# A nanobody against bacterial methionine–tRNA ligase, mutation by mutation

The starting design is a nanobody that lays its CDR3 loop across its target, a bacterial methionine–tRNA ligase, while CDR1, CDR2 and part of the framework hold a neighboring patch. All structures and binding outcomes here are computed, and nothing has been measured.

Target sequence: MINFDEFQRVNLRVVKIIEAERVEDSDKLVKLIVDLGNEKRQIVAGIGKKYEPNQLINKEIVIIANLEPREIMGLESQGMLLAAKNQNNQPVLIVPDEEVSPGEKIS

Starting nanobody: EVQLQASGGGLVQPGGSLRLSCAASGIPIYKYDMSWYRQAPGKQREVVATIRTDGTIKYQDSVEGRFTISRDMAKNTVYLQMNSLKPEDTAVYFCNAESEYFEDLDYWGQGTQVTVSS

The predicted pose of the binder on its target:
């Protein structure tokens, strides 16, 4: 179990995907540019076997915004998107029920 | 230097049994969702069974009740016990290790051929 203070350290935000493209030499990785309202960030994510880049443009998704940046195949990733897996082990994005402003905090 | 070494395939008659093994080196399997996939000629690779890090097990509908996935933490090995085999189970079987980070690449073993024919 975790307590409320532990949960509060996780910064979850709704973001809007404004650019998406496949990572060279990977069939899984997609490079995303996401809008947090006050800034834009790059996220690298292994959703490319389920989603084509054009399906992702303008989609709102959920990220953890305060994860340490990682370098993945020479690309910086400034957070991590949230997904569940369907019965075929494919990622399914977690999205807001209706449109909200990019950058909205999730609790 | 991560390696997943799959073995145990072969030729078997309908109704027979095989046990596949996937020995992992370079990663501890308890940190990964471990899966068996299969690919028949001309078809897409499909997930057959998964054992997740929390011990949750899921099967493809067509194999549930006939196949059993398990893991031995001490041997760092994942198994697929396949009973009541059918010609439709004929495929190359692959093991897969996938971390909880969607940014991470997953690991694939070499395939092992399973052929079910009379």
């Amino acid at each position: 179990m975790i307590n409320f203070d532990e949960f509060q350290r996780v910064n979850l935000r709704v973001v809007k995907i404004i650019e998406a493209e496949r990572v060279e030499d990977s069939d899984k990785l997609v490079k995303l540019i996401v809008d947090l309202g006050n800034e834009k960030r790059q996220i690298v994510a292994g959703i490319g076997k389920k989603y084509e880049p054009n399906q992702l443009i303008n989609k709102e998704i959920v990220i953890i915004a305060n994860l340490e940046p990682r370098e993945i195949m020479g690309l910086e990733s400034q957070g991590m998107l949230l997904a569940a897996k369907n019965q075929n082990n494919q990622p399914v994005l977690i999205v807001p029920d209706e449109e909200v402003s990019p950058g909205e905090k999730i609790s | 230097e991560v390696q997943l070494q799959a073995s145990g395939g072969g030729l078997v008659q309908p109704g027979g049994s095989l046990r596949l093994s996937c020995a992992a080196s370079g990663i501890p399997i308890y940190k990964y969702d471990m899966s068996w996939y299969r690919q028949a000629p001309g078809k897409q690779r499909e997930v057959v069974a998964t054992i997740r890090t929390d011990g949750t097990i899921k099967y493809q509908d067509s194999v549930e009740g006939r196949f059993t996935i398990s893991r031995d933490m001490a041997k760092n090995t994942v198994y697929l016990q396949m009973n009541s085999l059918k010609p439709e189970d004929t495929a190359v079987y692959f093991c897969n290790a996938e971390s909880e980070y969607f940014e991470d690449l997953d690991y694939w073993g070499q395939g092992t051929q399973v052929t079910v024919s009379s």

Residues are numbered sequentially along each chain, with no antibody numbering scheme. The binder's Ser35, Tyr37 and Thr50 hydrogen-bond to target Asn89. Its acidic residues Asp33, Glu98, Glu103, Asp104 and Asp106 form salt bridges among the target's Lys28, Arg70 and Lys85, and its Tyr101, Phe102 and Leu105 add nonpolar contact. Each variant is built on, and compared with, the current lead.

## Around target Asn89 and Lys85

What does T50N do in CDR2? Computed binding goes down. The hydrogen bond from Thr50 to target Asn89 fades to a glancing contact, although binder Val47 now reaches Asn89. Asparagine can hydrogen-bond too, but its longer side chain probably puts the polar atoms out of position.

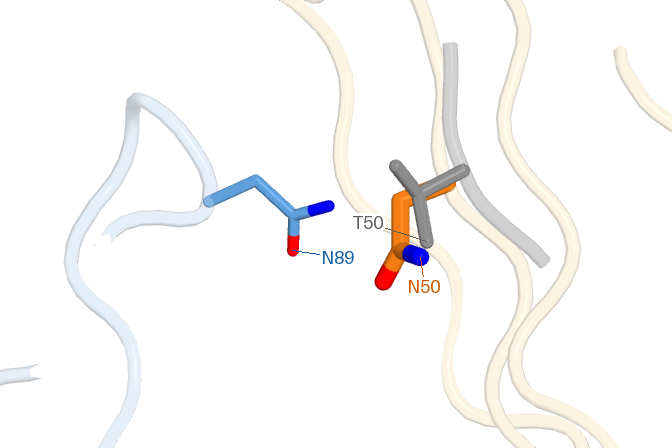
T50N beside Asn89, with the old side chain in gray, the new one in orange and target residues in blue. In every panel, a dashed line is a polar contact in that particular model; the description keeps to bonds found in a majority of the models.

How does D33A fare in CDR1? It is a poorer predicted binder. Alanine cannot replace the salt bridge from Asp33 to target Lys85, and the variant has no reliable pose, suggesting that this charge pair helps seat the starting design.

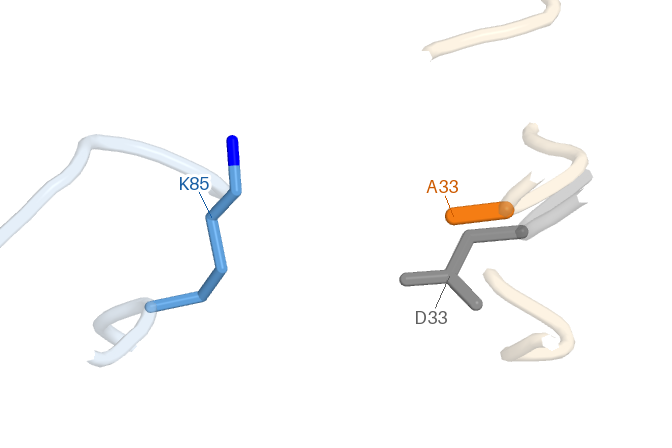
D33A with target Lys85.

## CDR3 between target Lys28 and Arg70

What comes of D104Q? The variant underperforms in silico. Asp104 pairs with target Arg70 and hydrogen-bonds through its backbone to target Lys28. With neutral glutamine the placement becomes uncertain, plausibly because the charge is gone.

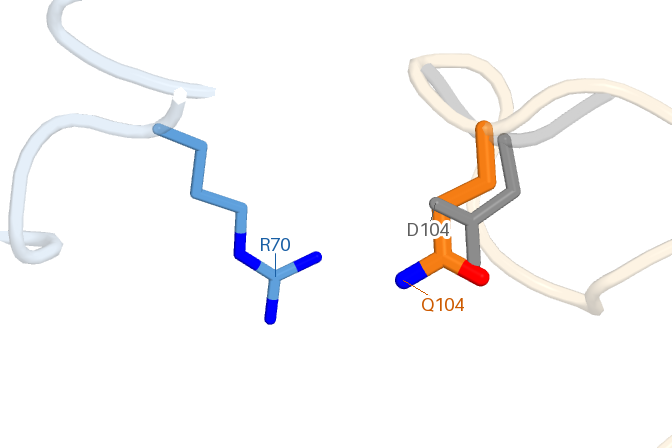
D104Q with target Arg70.

And E103P, one position earlier? Computed binding goes up, making this the current lead. Glu103 had a salt bridge to target Arg70, a hydrogen bond to Ser77, and contact with Ile72 and Met80. In a shifted pose, Pro103 nestles against the target's Leu29, Ala45 and Ile72, with a backbone hydrogen bond to Lys28.

The neighbors rearrange too. Binder Tyr101 leaves target Met80 for Leu67 and Arg70, while binder Asp104 loses its bonds to Lys28 and Arg70. Proline's rigid, nonpolar ring seems to suit this hydrophobic patch well enough to outweigh the lost salt bridges.

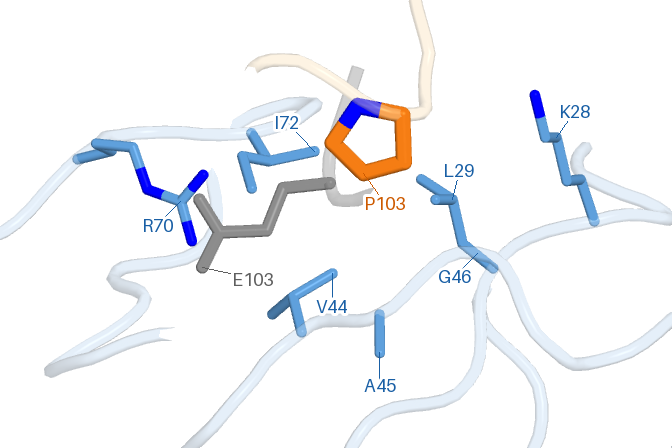
E103P among target Lys28, Leu29, Ala45, Arg70 and Ile72.

## CDR1 and CDR2

Does Y32F make a difference in CDR1? It gives a better predicted binder and joins E103P in the current lead. The mutation removes only a hydroxyl, and neither ring makes consistent contact with the target, so the contacts leave the gain unexplained.

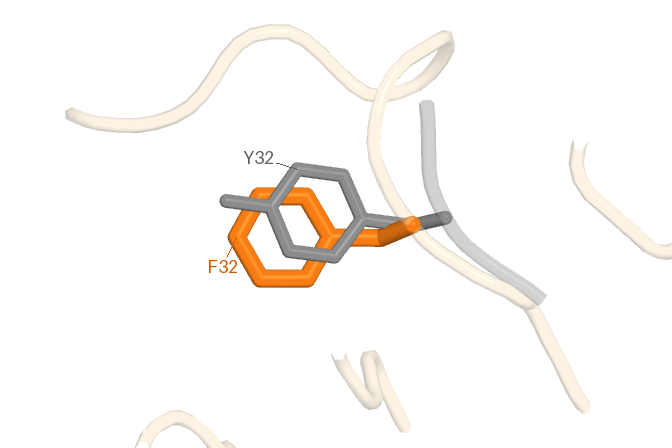
Y32F, with no target residue near enough to draw.

What happens with K58F in CDR2? Computed binding drops sharply. Lys58 only brushes target Lys85 and Asn86, yet the phenylalanine variant cannot be placed with confidence. A rigid aromatic ring may fit this polar edge less well than a flexible, charged chain.

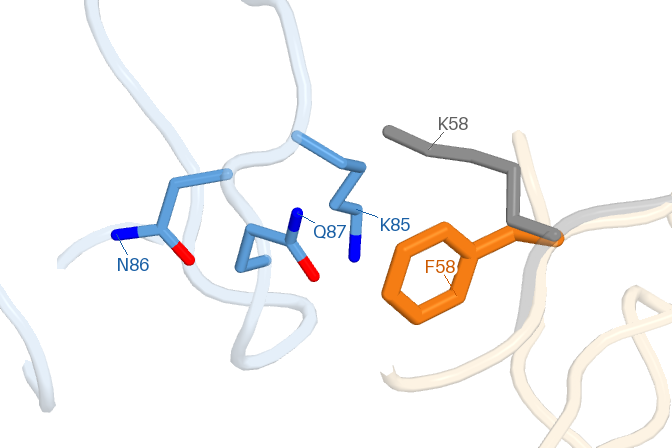
K58F laid onto the earlier pose, near target Lys85, Asn86 and Gln87.

How does S35H compare? It underperforms badly in silico. Ser35, in CDR1, hydrogen-bonds to target Asn89, and histidine leaves no dependable pose. Its ring likely crowds the space shared with binder Tyr37 and Thr50.

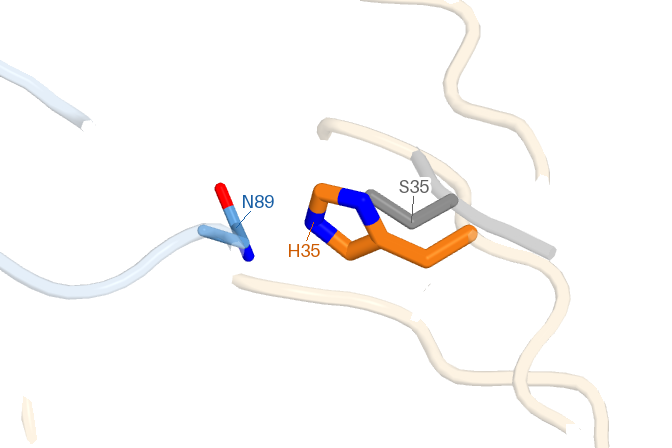
S35H with target Asn89.

## The middle of CDR3

What about D104L? This is a much poorer predicted binder. In the current lead, Asp104 rests against target Ile72 and Met73, which might seem a natural home for leucine. Yet the pose becomes uncertain, so nonpolar neighbors alone are a poor guide to what the position needs.

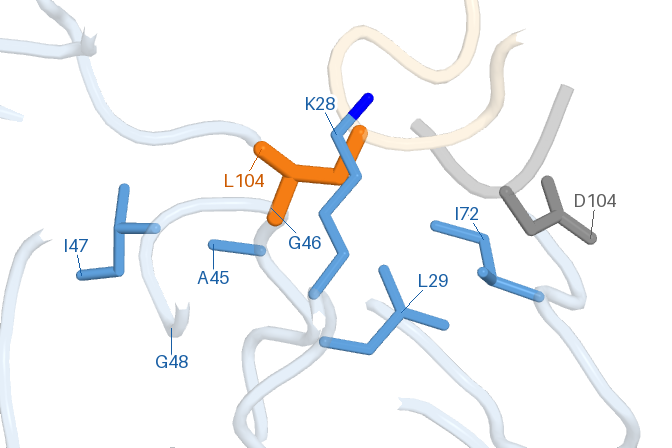
D104L laid onto the earlier pose, near target Lys28, Leu29, Ala45 and Ile72.

Where does Y101F leave the design? Computed binding falls. Tyr101 lies against target Leu67 and Arg70, with a backbone hydrogen bond to Arg70, whereas Phe101 contacts target Met80 instead. The hydroxyl may help keep the ring in its place.

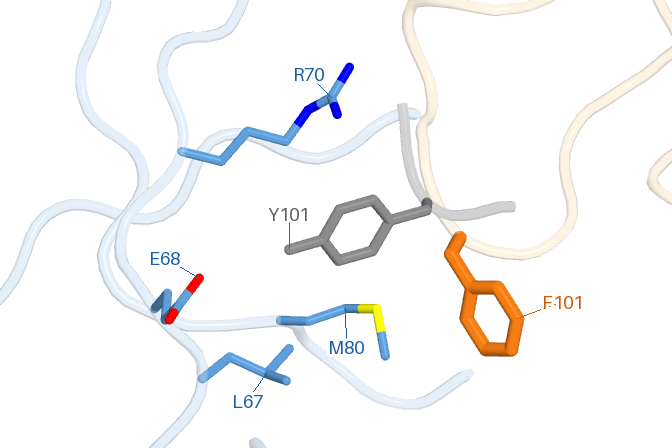
Y101F among target Leu67, Glu68, Arg70 and Met80.

Next door, what is the effect of F102L? The variant does far worse in silico. Since the pose shifted, Phe102 has leaned on target Arg70, and leucine does the same. The contacts do not account for so large a loss.

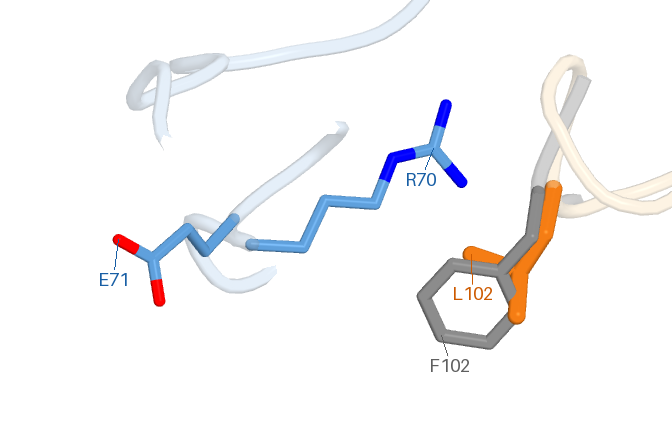
F102L with target Arg70 and Glu71.

How does D104S turn out? Computed binding goes down steeply. Serine in place of the aspartate beside target Ile72 and Met73 again leaves the pose unresolved. Glutamine, leucine and serine differ in size and polarity but are all neutral, suggesting that aspartate's charge, or its influence on loop shape, matters even without a salt bridge.

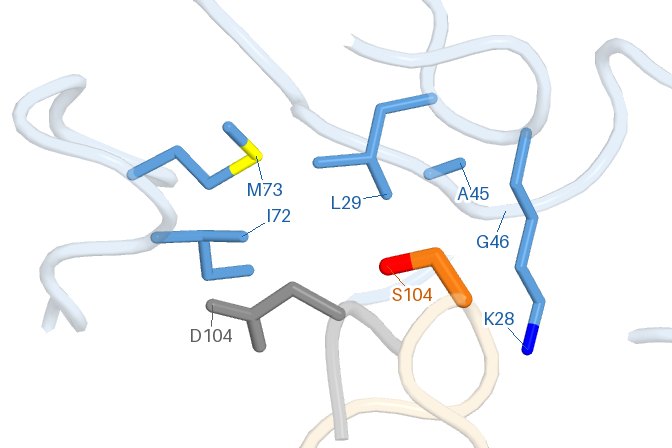
D104S laid onto the earlier pose, near target Lys28, Ile72 and Met73.

What does Y101N bring? It makes a far poorer predicted binder. Asn101 keeps the backbone hydrogen bond to target Arg70 but no longer nestles against that residue or Leu67. Binder Arg52 also loses target Lys85, and binder Asp104 loses target Met73. Together with Y101F, this suggests that both the ring and its hydroxyl contribute.

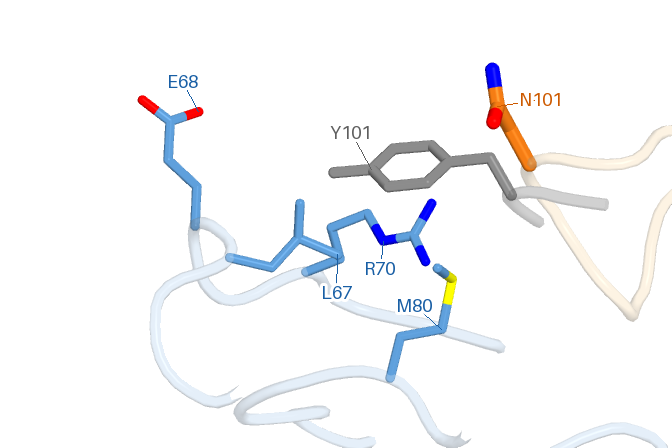
Y101N among target Leu67, Glu68, Arg70 and Met80.

## The target's Lys85–Asn89 stretch

What is the result of S35R? It underperforms by a wide margin in silico. Long, positive arginine replaces serine's short hydrogen-bonding link to target Asn89, and no trustworthy pose emerges. As with histidine, bulk is a likely cause.

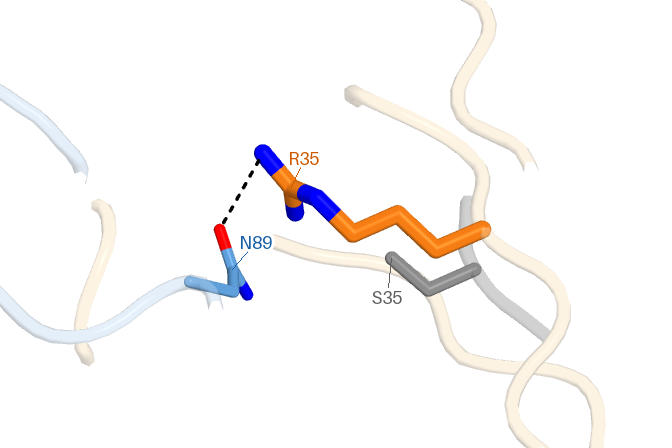
S35R with target Asn89.

Does R52W change anything in CDR2? Computed binding stays about level, and the current lead keeps its arginine. Arg52 rests against target Lys85, while tryptophan finds no lasting contact, so that interaction appears to contribute little.

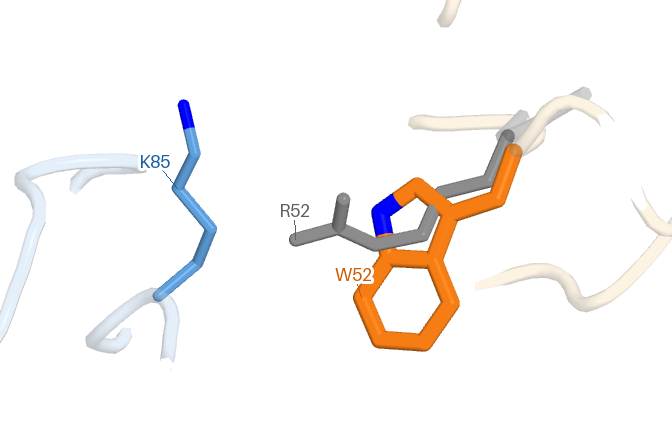
R52W with target Lys85.

And how does S35E perform? Computed binding falls a long way. With glutamate replacing the serine that bonds to target Asn89, the placement is again doubtful. Histidine, arginine and glutamate span different charges but are all larger than serine, pointing to limited room.

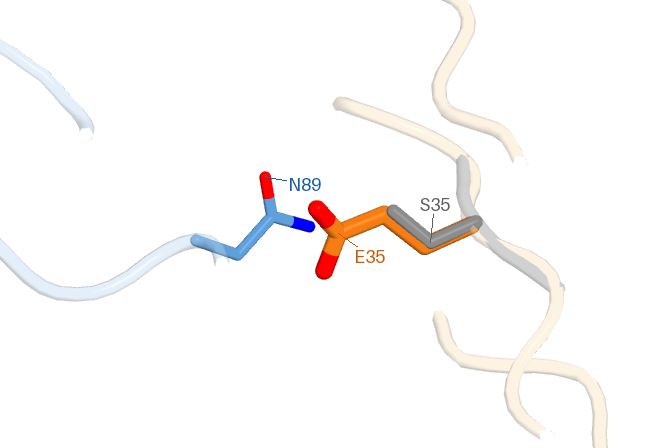
S35E laid onto the earlier pose, with target Asn89.

## CDR3 beside target Arg70–Ile72

What does F102R do? It outperforms the current lead in silico and is carried forward. Phe102 leaned on target Arg70, whereas Arg102 only grazes target Glu71 and Ile72. Attraction to the acidic Glu71 is conceivable, but no salt bridge appears, and the contacts explain neither this gain nor leucine's loss.

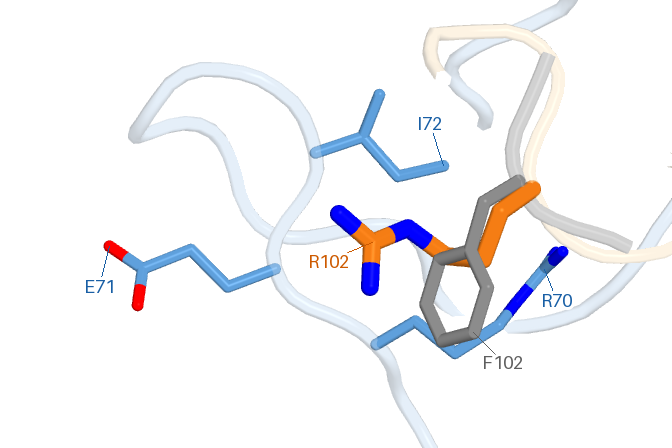
F102R with target Arg70, Glu71 and Ile72.

## What this target wants

The best design overall is Y32F + E103P + F102R, a far better predicted binder than the start, with a confidently modelled interface.

Final nanobody: EVQLQASGGGLVQPGGSLRLSCAASGIPIYKFDMSWYRQAPGKQREVVATIRTDGTIKYQDSVEGRFTISRDMAKNTVYLQMNSLKPEDTAVYFCNAESEYRPDLDYWGQGTQVTVSS

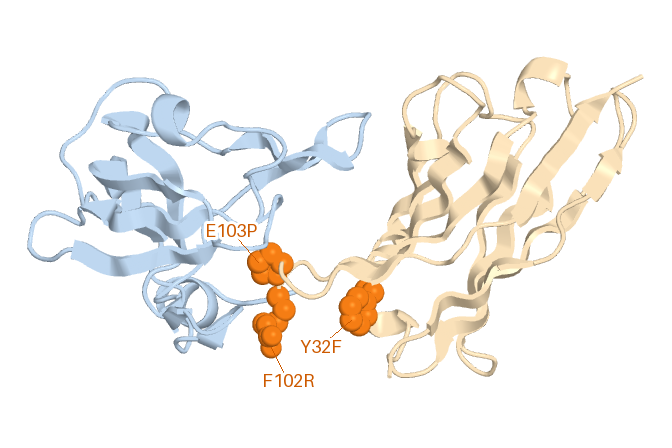
The final complex, with the target in pale blue, the binder in pale orange and the changed side chains as orange spheres.

Around target Asn89, the predictions favor a close-fitting set of hydrogen-bonding partners: binder Ser35, Tyr37 and Thr50, with Val47 alongside. Binder Lys58 hydrogen-bonds to the backbone of target Asn86 in the final model, while position 52 tolerates tryptophan.

In CDR3, they favor proline at 103 against the target's Leu29, Ala45 and Ile72, tyrosine at 101 against Leu67 and Arg70, and aspartate at 104. Binder Glu98 and Asp106 keep their salt bridges to target Lys28, and Glu98 also pairs with Lys85, though neither acid is varied here. Phe32 and Arg102 are preferred for reasons the contacts do not reveal.

The predictions argue against larger side chains at binder position 35, asparagine at 50, phenylalanine at 58 and leucine at 102. They also disfavor removing Tyr101's ring or hydroxyl, neutralizing Asp104 and, at least in the starting pose, trimming Asp33 to alanine.